Interviewer: The target is the bacterial transcription elongation factor GreB: MKRSNYITRAGYERLDRELKYLWKDERPKVTKAVSEAAALGDRSENAEYIYGKKRLREIDRRVRFLNKRLEDLQIVYPEKQQEGKVFFGAWVKLIDEDDKEFTYRLVGVDEWDVKKGEISIDSPVARALIGKQVDDEVVVKTPEGERYLEVVEIWYK

The starting minibinder is: DEDEEYEEQLDEILESMGDKADYILLNGLPDKAESIFLDLYDELKKKYPDEVVEDAFNYVMGR

Computed backbone of the complex, before any changes:
């Protein structure tokens, strides 16, 4: 399955900062630590050397991923014609059958954070919301069954 | 080949994480997200190679 390449400006900048930090700051520090560990005694050297080499592989893998991903990502900015409908970057307020309210933001697969109320544009909830307007009913399939939600408010920052 | 299997496994894991995120939000559990994803992480490591699971979680949660 091909992942969406849409991202917010803030999300893109965060990934770019991570790439720069890994390459310019963390990798040199870990490389130095591995070199120093190689000069120490057997047991201490082996443990720190092994963990440091593992961290270097993790950093190199993440750097390769970020370089490729940042080339593919497309920053999406809010536009006036999107007002009144749910599209990428929308904040959406929903209400369920028990009058419980939920507020979500639809963002990229590379940036969502559930603690901020963000969901991936690719998620089942987000897919059910795309194109909806205030007062529209939305049905979301969950492992527990179908959930019925109504769109109460839509806004873009 | 190995790259195709890796990408398929990564996509499956990311889909599971996205489904769990939907579950967390639909049930009003954002305060419990960290523990729920830790449990998911442990479950996924039983089914997928450690490296792929770690990459997926770093891809999303390593921020």
């Amino acid at each position: 399955m091909k992942r969406s390449n849409y991202i917010t400006r803030a999300g893109y900048e965060r990934l770019d900062r991570e790439l720069k930090y890994l390459w310019k700051d963390e990798r040199p520090k870990v490389t130095k630590a591995v070199s120093e560990a190689a000069a120490l005694g057997d047991r201490s050297e082996n443990a720190e050397y092994i963990y440091g080499k593992k961290r270097l592989r993790e950093i190199d893998r993440r750097v390769r991923f970020l370089n490729k991903r940042l080339e593919d990502l497309q920053i999406v900015y809010p536009e006036k014609q999107q007002e009144g409908k749910v599209f990428f970057g929308a904040w959406v307020k929903l209400i369920d059958e028990d009058d419980k309210e939920f507020t979500y933001r639809l963002v990229g697969v590379d940036e969502w954070d559930v603690k901020k109320g963000e969901i991936s544009i690719d998620s089942p909830v987000a897919r059910a919301l795309i194109g909806k307007q205030v007062d529209d009913e939305v049905v979301v399939k969950t492992p527990e069954g179908e959930r019925y939600l109504e769109v109460v408010e839509i806004w873009y920052k | 080949d190995e790259d195709e299997e890796y990408e398929e496994q990564l996509d499956e894991i990311l889909e599971s994480m996205g489904d769990k995120a939907d579950y967390i939000l639909l049930n009003g559990l954002p305060d419990k997200a960290e523990s729920i994803f830790l449990d998911l992480y442990d479950e996924l490591k039983k089914k997928y190679p450690d490296e792929v699971v770690e990459d997926a979680f770093n891809y999303v949660m390593g921020r």

Designer: All structures and binding effects here are computed estimates that await experimental confirmation.

Interviewer: The first trial makes L25Y and R63E in the binder. Leu25 rests against target Tyr104, Val114 and Gly117, while Arg63 hydrogen-bonds to the target's Trp112 backbone. Could these mutations boost predicted binding?

Designer: No, they are expected to reduce it sharply. No reliable pose emerges, and either mutation could be responsible.

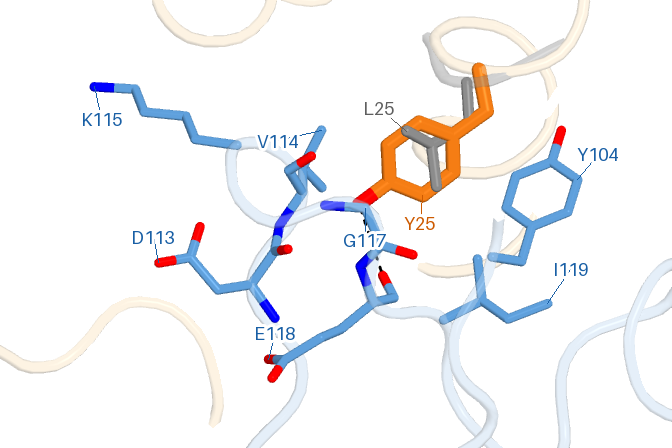
L25Y near target Tyr104, Val114 and Gly117, with the old side chain gray, the new one orange and target residues blue. Only one of the repeated predictions is pictured each time, with dashes for its possible hydrogen bonds; the text follows the consensus of the predictions, so the two can differ.

Interviewer: In the model, does L25E alone, at that same patch, tighten or loosen the complex?

Designer: It greatly loosens the modelled complex, leaving the binder's placement uncertain. This largely nonpolar patch probably cannot compensate for stripping water from a carboxylate.

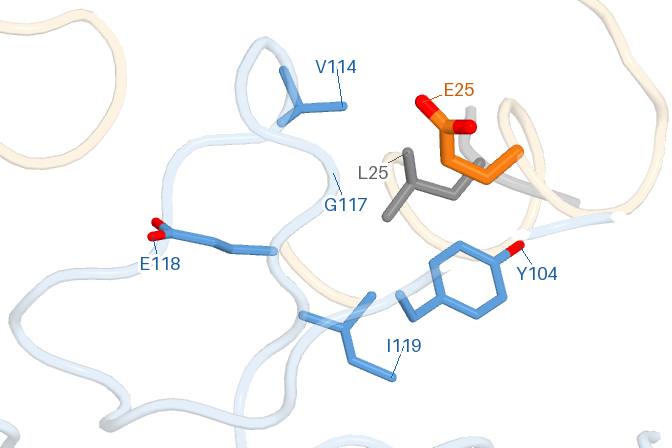
L25E beside target Tyr104, Val114 and Gly117.

Interviewer: Binder Ala33 grazes target Val114, and Glu54 lies near the target's like-charged Glu58. What is predicted for A33E with E54R?

Designer: Complex formation is predicted to be strongly disfavoured, with no dependable pose. A charge near Val114 may outweigh any relief of repulsion, though neither mutation is isolated.

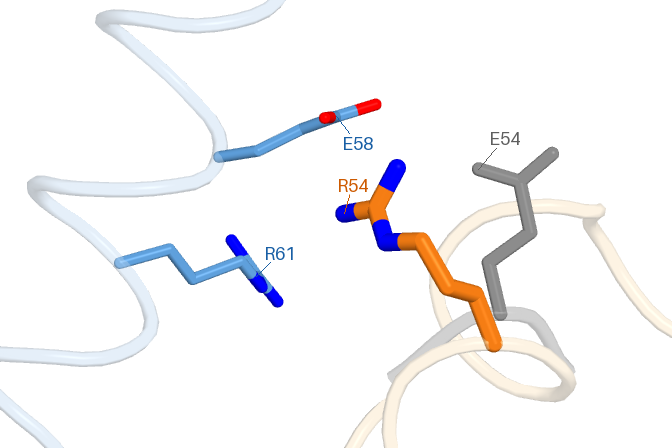
E54R overlaid on the baseline pose, with target Glu58 and Arg61.

Interviewer: Binder Leu26 touches target Val125, and its backbone hydrogen-bonds to Tyr104 and Arg147. Binder Asn58 has no steady partner. Could L26K with N58F strengthen computed binding?

Designer: No, binding is predicted to fall steeply, and the pose is unresolved. Lysine may suit the nonpolar contact poorly, but Phe58 could also contribute.

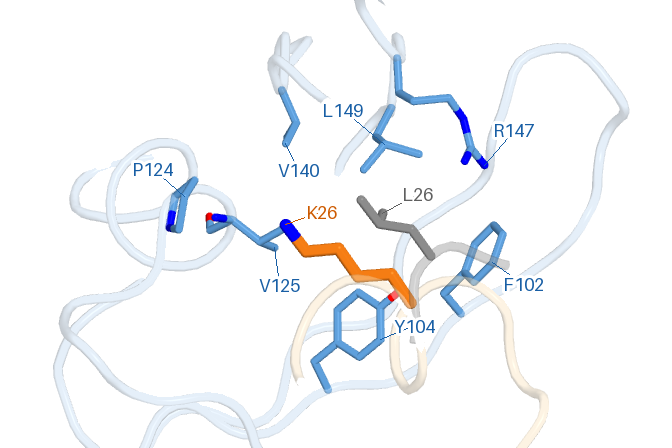
L26K overlaid on the baseline pose, with target Tyr104, Val125 and Arg147.

Interviewer: Binder Asn27 only brushes target Lys100, Glu144 and Arg147. Does N27Y with N58D tighten or loosen the modelled complex?

Designer: It is predicted to loosen it severely, with no trustworthy pose. The sparse original contacts don't explain why.

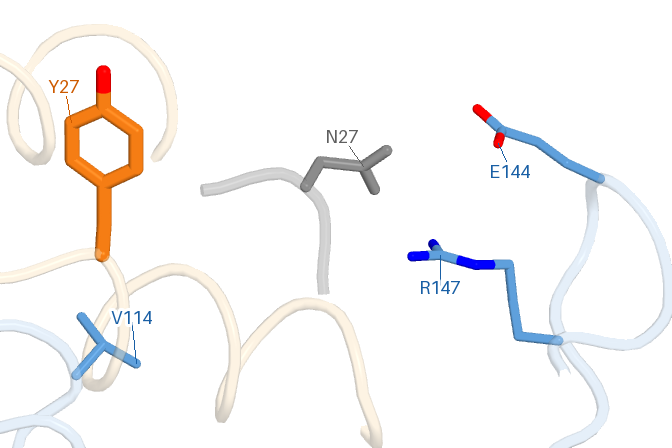
N27Y overlaid on the baseline pose, with target Glu144 and Arg147.

Interviewer: Binder Asp11 forms a salt bridge with target Arg3 and a hydrogen bond to Met1's backbone. Binder Asp50 makes no lasting contact. Predict the outcome of D11N with D50E.

Designer: Complex formation is expected to be about unaffected, so the starting design remains the baseline. Asn11 hydrogen-bonds to Arg3 and Glu50 stays unengaged, suggesting that position 11 needs no charge.

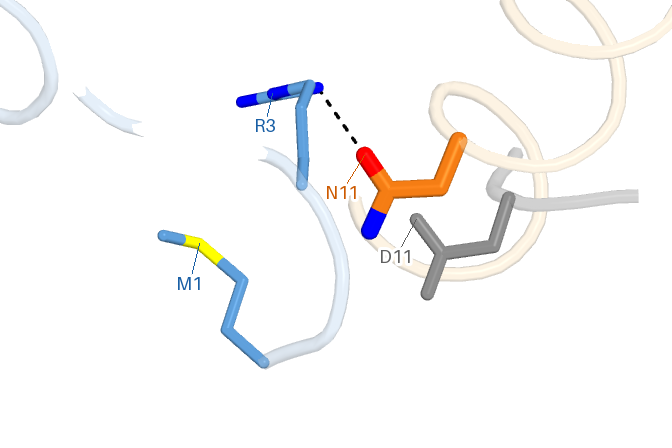
D11N beside target Met1 and Arg3.

Interviewer: Binder Tyr6 leans on target Arg61, and Glu34 pairs with target Lys115. Could Y6W with E34W improve modelled binding?

Designer: No, it is predicted to weaken greatly, and no clear pose remains. Added bulk or the missing salt bridge could be responsible.

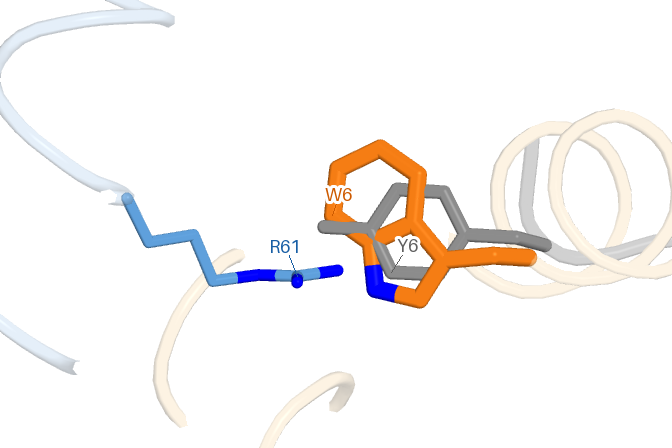
Y6W overlaid on the baseline pose, with target Arg61.

Interviewer: Binder Tyr23 skims target Glu144, and Arg63 holds the target's Trp112 backbone. Does Y23D with R63I tighten or loosen the model's complex?

Designer: The computed complex loosens drastically, leaving no convincing pose. Both replacements of Arg63 accompany large losses, so its hydrogen bond may matter, but neither comes alone.

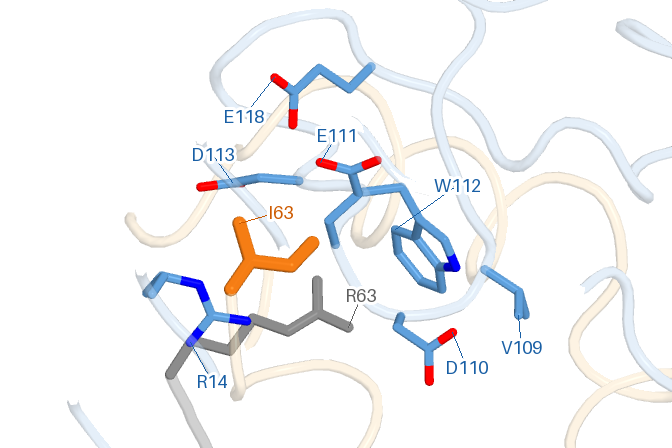
R63I overlaid on the baseline pose, with target Arg14 and Trp112.

Interviewer: Binder Gly18 scarcely reaches target Trp112. What is the prediction for G18A?

Designer: Complex formation is predicted to be favoured, and this becomes the baseline. Ala18 meets target Ser123, although binder Glu51 loses its salt bridge to target Arg61. The methyl group plausibly fills a small gap and steadies the first helix.

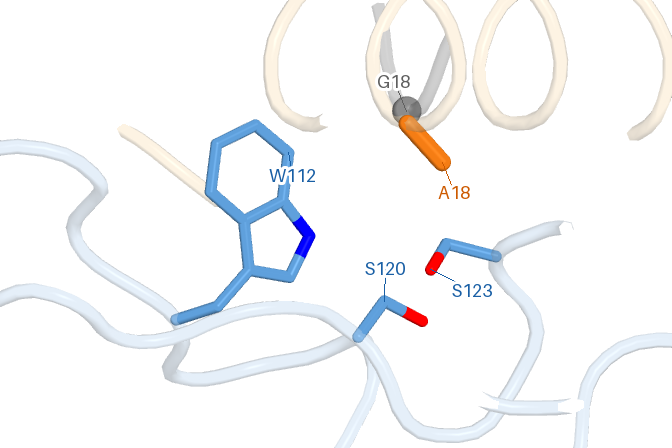
G18A beside target Trp112, Ser120 and Ser123.

Interviewer: Binder Leu10 and Asp11 both contact target Arg3. Could L10Y with D11M boost predicted binding?

Designer: Yes, it is expected to, and both carry forward. Tyr10 hydrogen-bonds to target Arg62, Met11 lies against target Arg3 and Arg69, and both touch target Phe65. Binder Glu7 switches its salt bridge from Arg3 to Arg69. Covering Phe65's nonpolar ring probably helps, though the credit cannot be divided.

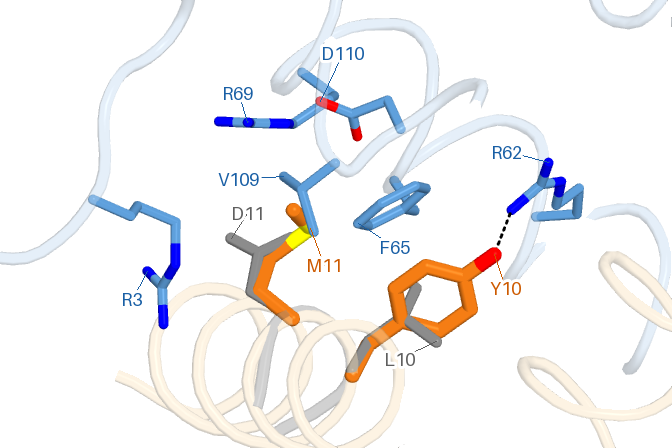
L10Y and D11M, with the old binder overlaid on the new pose, near target Arg3, Arg62, Phe65 and Arg69.

Interviewer: Binder Glu7 now pairs with target Lys68 and Arg69 and, like Met11, touches target Phe65. Does E7D with M11E tighten or loosen the computed complex?

Designer: It is predicted to loosen it. Asp7 pairs with target Arg64 and Lys68, and Glu11 with target Arg3, but both leave Phe65. Salt bridges apparently cannot replace that packing.

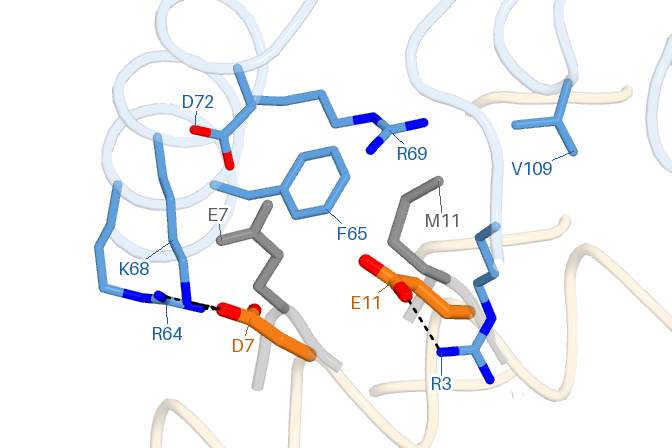
E7D and M11E near target Arg3, Arg64, Phe65 and Lys68.

Interviewer: Binder Leu14 touches target Val109, and Asp19 touches target Pro124. Predict the effect of L14Y with D19N.

Designer: Complex formation is expected to be disfavoured. Tyr14 additionally reaches target Asp110 and Trp112, while Asn19 stays on Pro124. These contacts don't account for the loss.

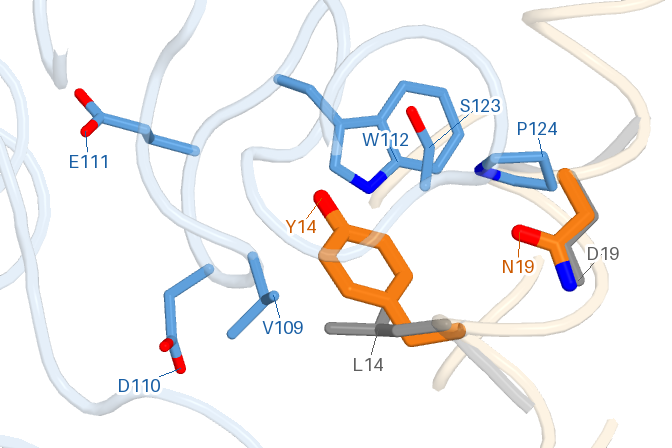
L14Y and D19N near target Val109, Asp110, Trp112 and Pro124.

Interviewer: Binder Tyr10 engages target Arg62 and Phe65, and Glu15 pairs with target Arg3. Could Y10L with E15Q strengthen modelled binding?

Designer: No, binding is predicted to weaken. Leu10 keeps Phe65 but cannot hydrogen-bond to Arg62, and Gln15 gives up the salt bridge. Either missing polar contact could matter.

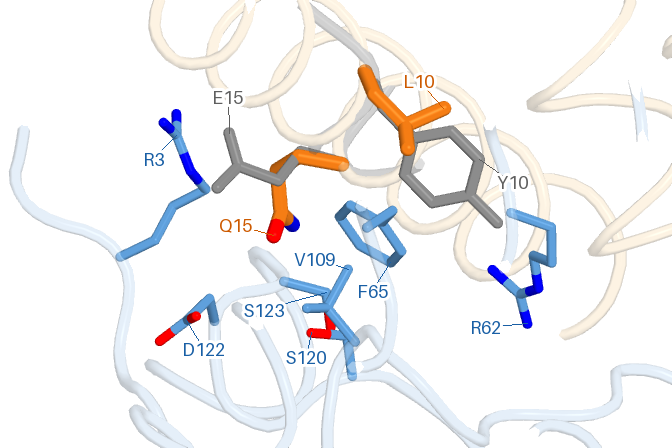
Y10L and E15Q near target Arg3, Arg62 and Phe65.

Interviewer: Y10F with M11N changes that same tyrosine and the methionine lying on target Arg3, Phe65 and Arg69. Is the modelled complex tighter or looser?

Designer: It is predicted to be looser. Phe10 retains Phe65 without the Arg62 bond, and Asn11 holds only Arg3. Both replacements of Tyr10 point to a useful hydroxyl, though lost methionine packing could equally explain this result.

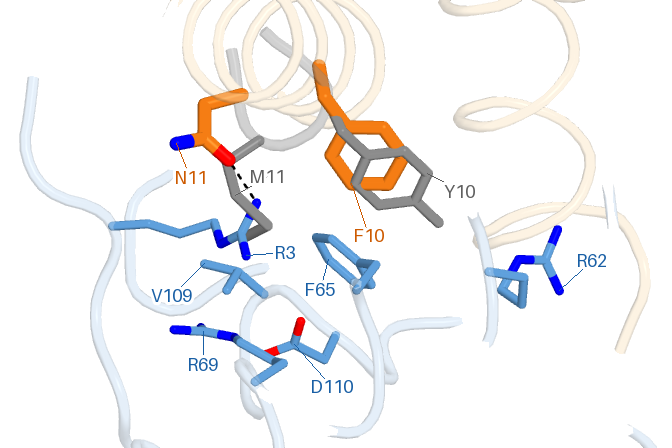
Y10F and M11N near target Arg3, Arg62, Phe65 and Arg69.

Interviewer: Binder Glu7 has its salt bridges but sits near the target's acidic Asp72, and Asp19 rests on target Pro124. What is predicted for E7Y with D19N?

Designer: Complex formation is predicted to be favoured, and both join the baseline. Tyr7 lies against target Phe65, Lys68 and Arg69 and hydrogen-bonds to Arg69 and Asp72. Asn19 simply keeps Pro124, so aromatic packing and relieved repulsion seem the likelier causes, although E7Y is not isolated.

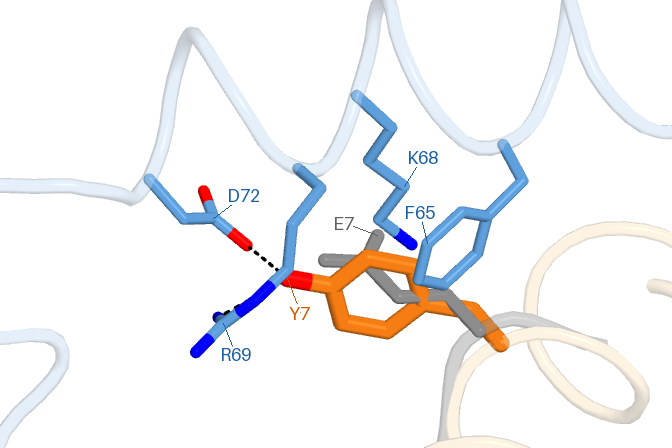
E7Y among target Phe65, Lys68, Arg69 and Asp72.

Interviewer: Binder Asp39 has no regular target partner, and Val60 touches target Trp112. Could D39E with V60I boost computed binding?

Designer: No, binding is expected to stay about level, and neither is kept. Glu39 remains free, and Ile60 meets the same tryptophan, apparently adding little.

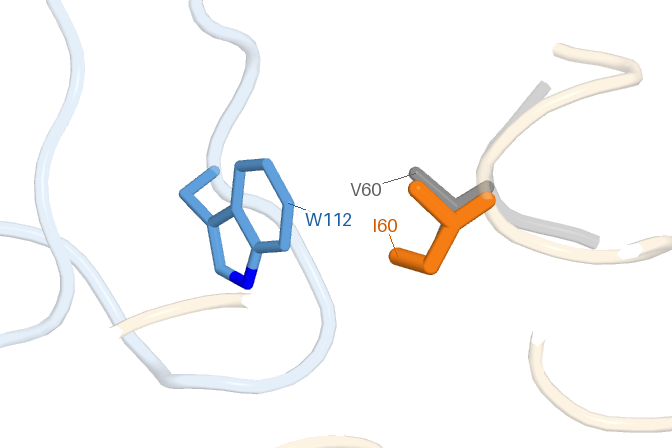
V60I beside target Trp112.

Interviewer: Binder Ala21 also rests on target Trp112. Does A21G tighten or loosen the predicted complex?

Designer: Neither; the modelled binding is about unchanged, and alanine stays. Gly21 leaves Trp112 and just grazes target Val114, so that methyl seems dispensable.

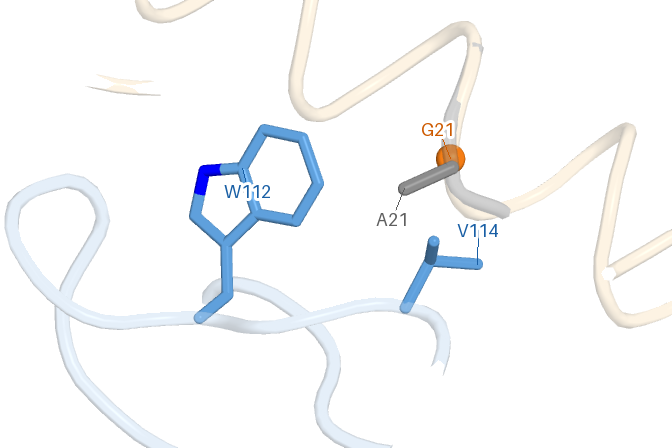
A21G beside target Trp112 and Val114.

Interviewer: Binder Asp3 pairs with target Arg64, and Val60 still touches target Trp112. Predict the outcome of D3E with V60I.

Designer: Complex formation is predicted to be essentially unaffected, so the baseline stands. Both larger side chains keep their partners, presumably doing the same jobs.

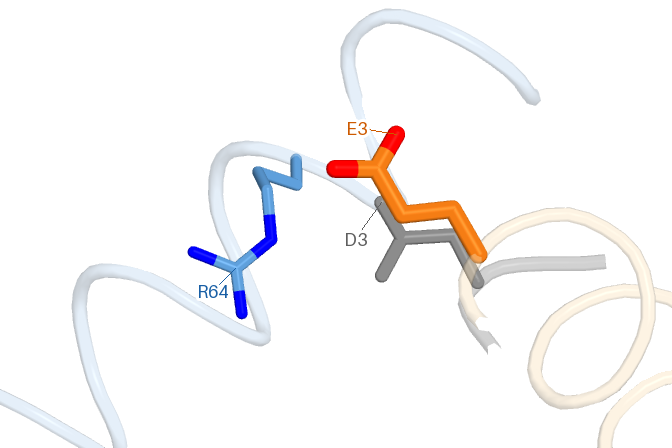
D3E beside target Arg64.

Interviewer: Which design is best overall?

Designer: The one carrying E7Y, L10Y, D11M, G18A and D19N, which is predicted to bind far better than the start, with a confidently modelled interface: DEDEEYYEQYMEILESMANKADYILLNGLPDKAESIFLDLYDELKKKYPDEVVEDAFNYVMGR

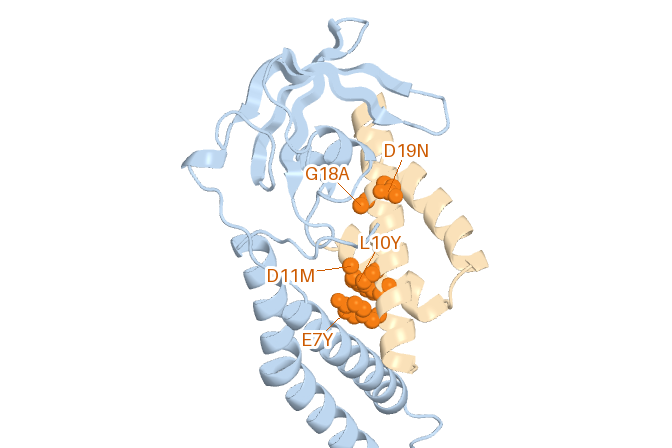
The final complex, with the target pale blue, the binder pale orange and the mutated side chains as orange spheres.

Interviewer: What does this target want from a binder?

Designer: The predictions favour aromatic and nonpolar packing around target Phe65, despite the surrounding positive charge. That means hydrogen-bonding tyrosines at binder positions 7 and 10 and methionine at 11, although this evidence comes from paired mutations. Alanine is preferred to glycine at 18.

The favoured design also surrounds target Trp112 with binder Met17, Ala18, Ala21, Phe37 and Val60, and keeps Leu25 against target Tyr104 and Val114. Acidic binder residues pair with target arginines: Asp3 with Arg64, Glu8 and Glu15 with Arg3, and Glu51 and Asp55 with Arg61.

The predictions argue most directly against glutamate at binder position 25. More tentatively, they discourage charges at 26 and 33, larger aromatics at 6, 14 and 25, replacing Arg63, and trading contact with target Phe65 for salt bridges.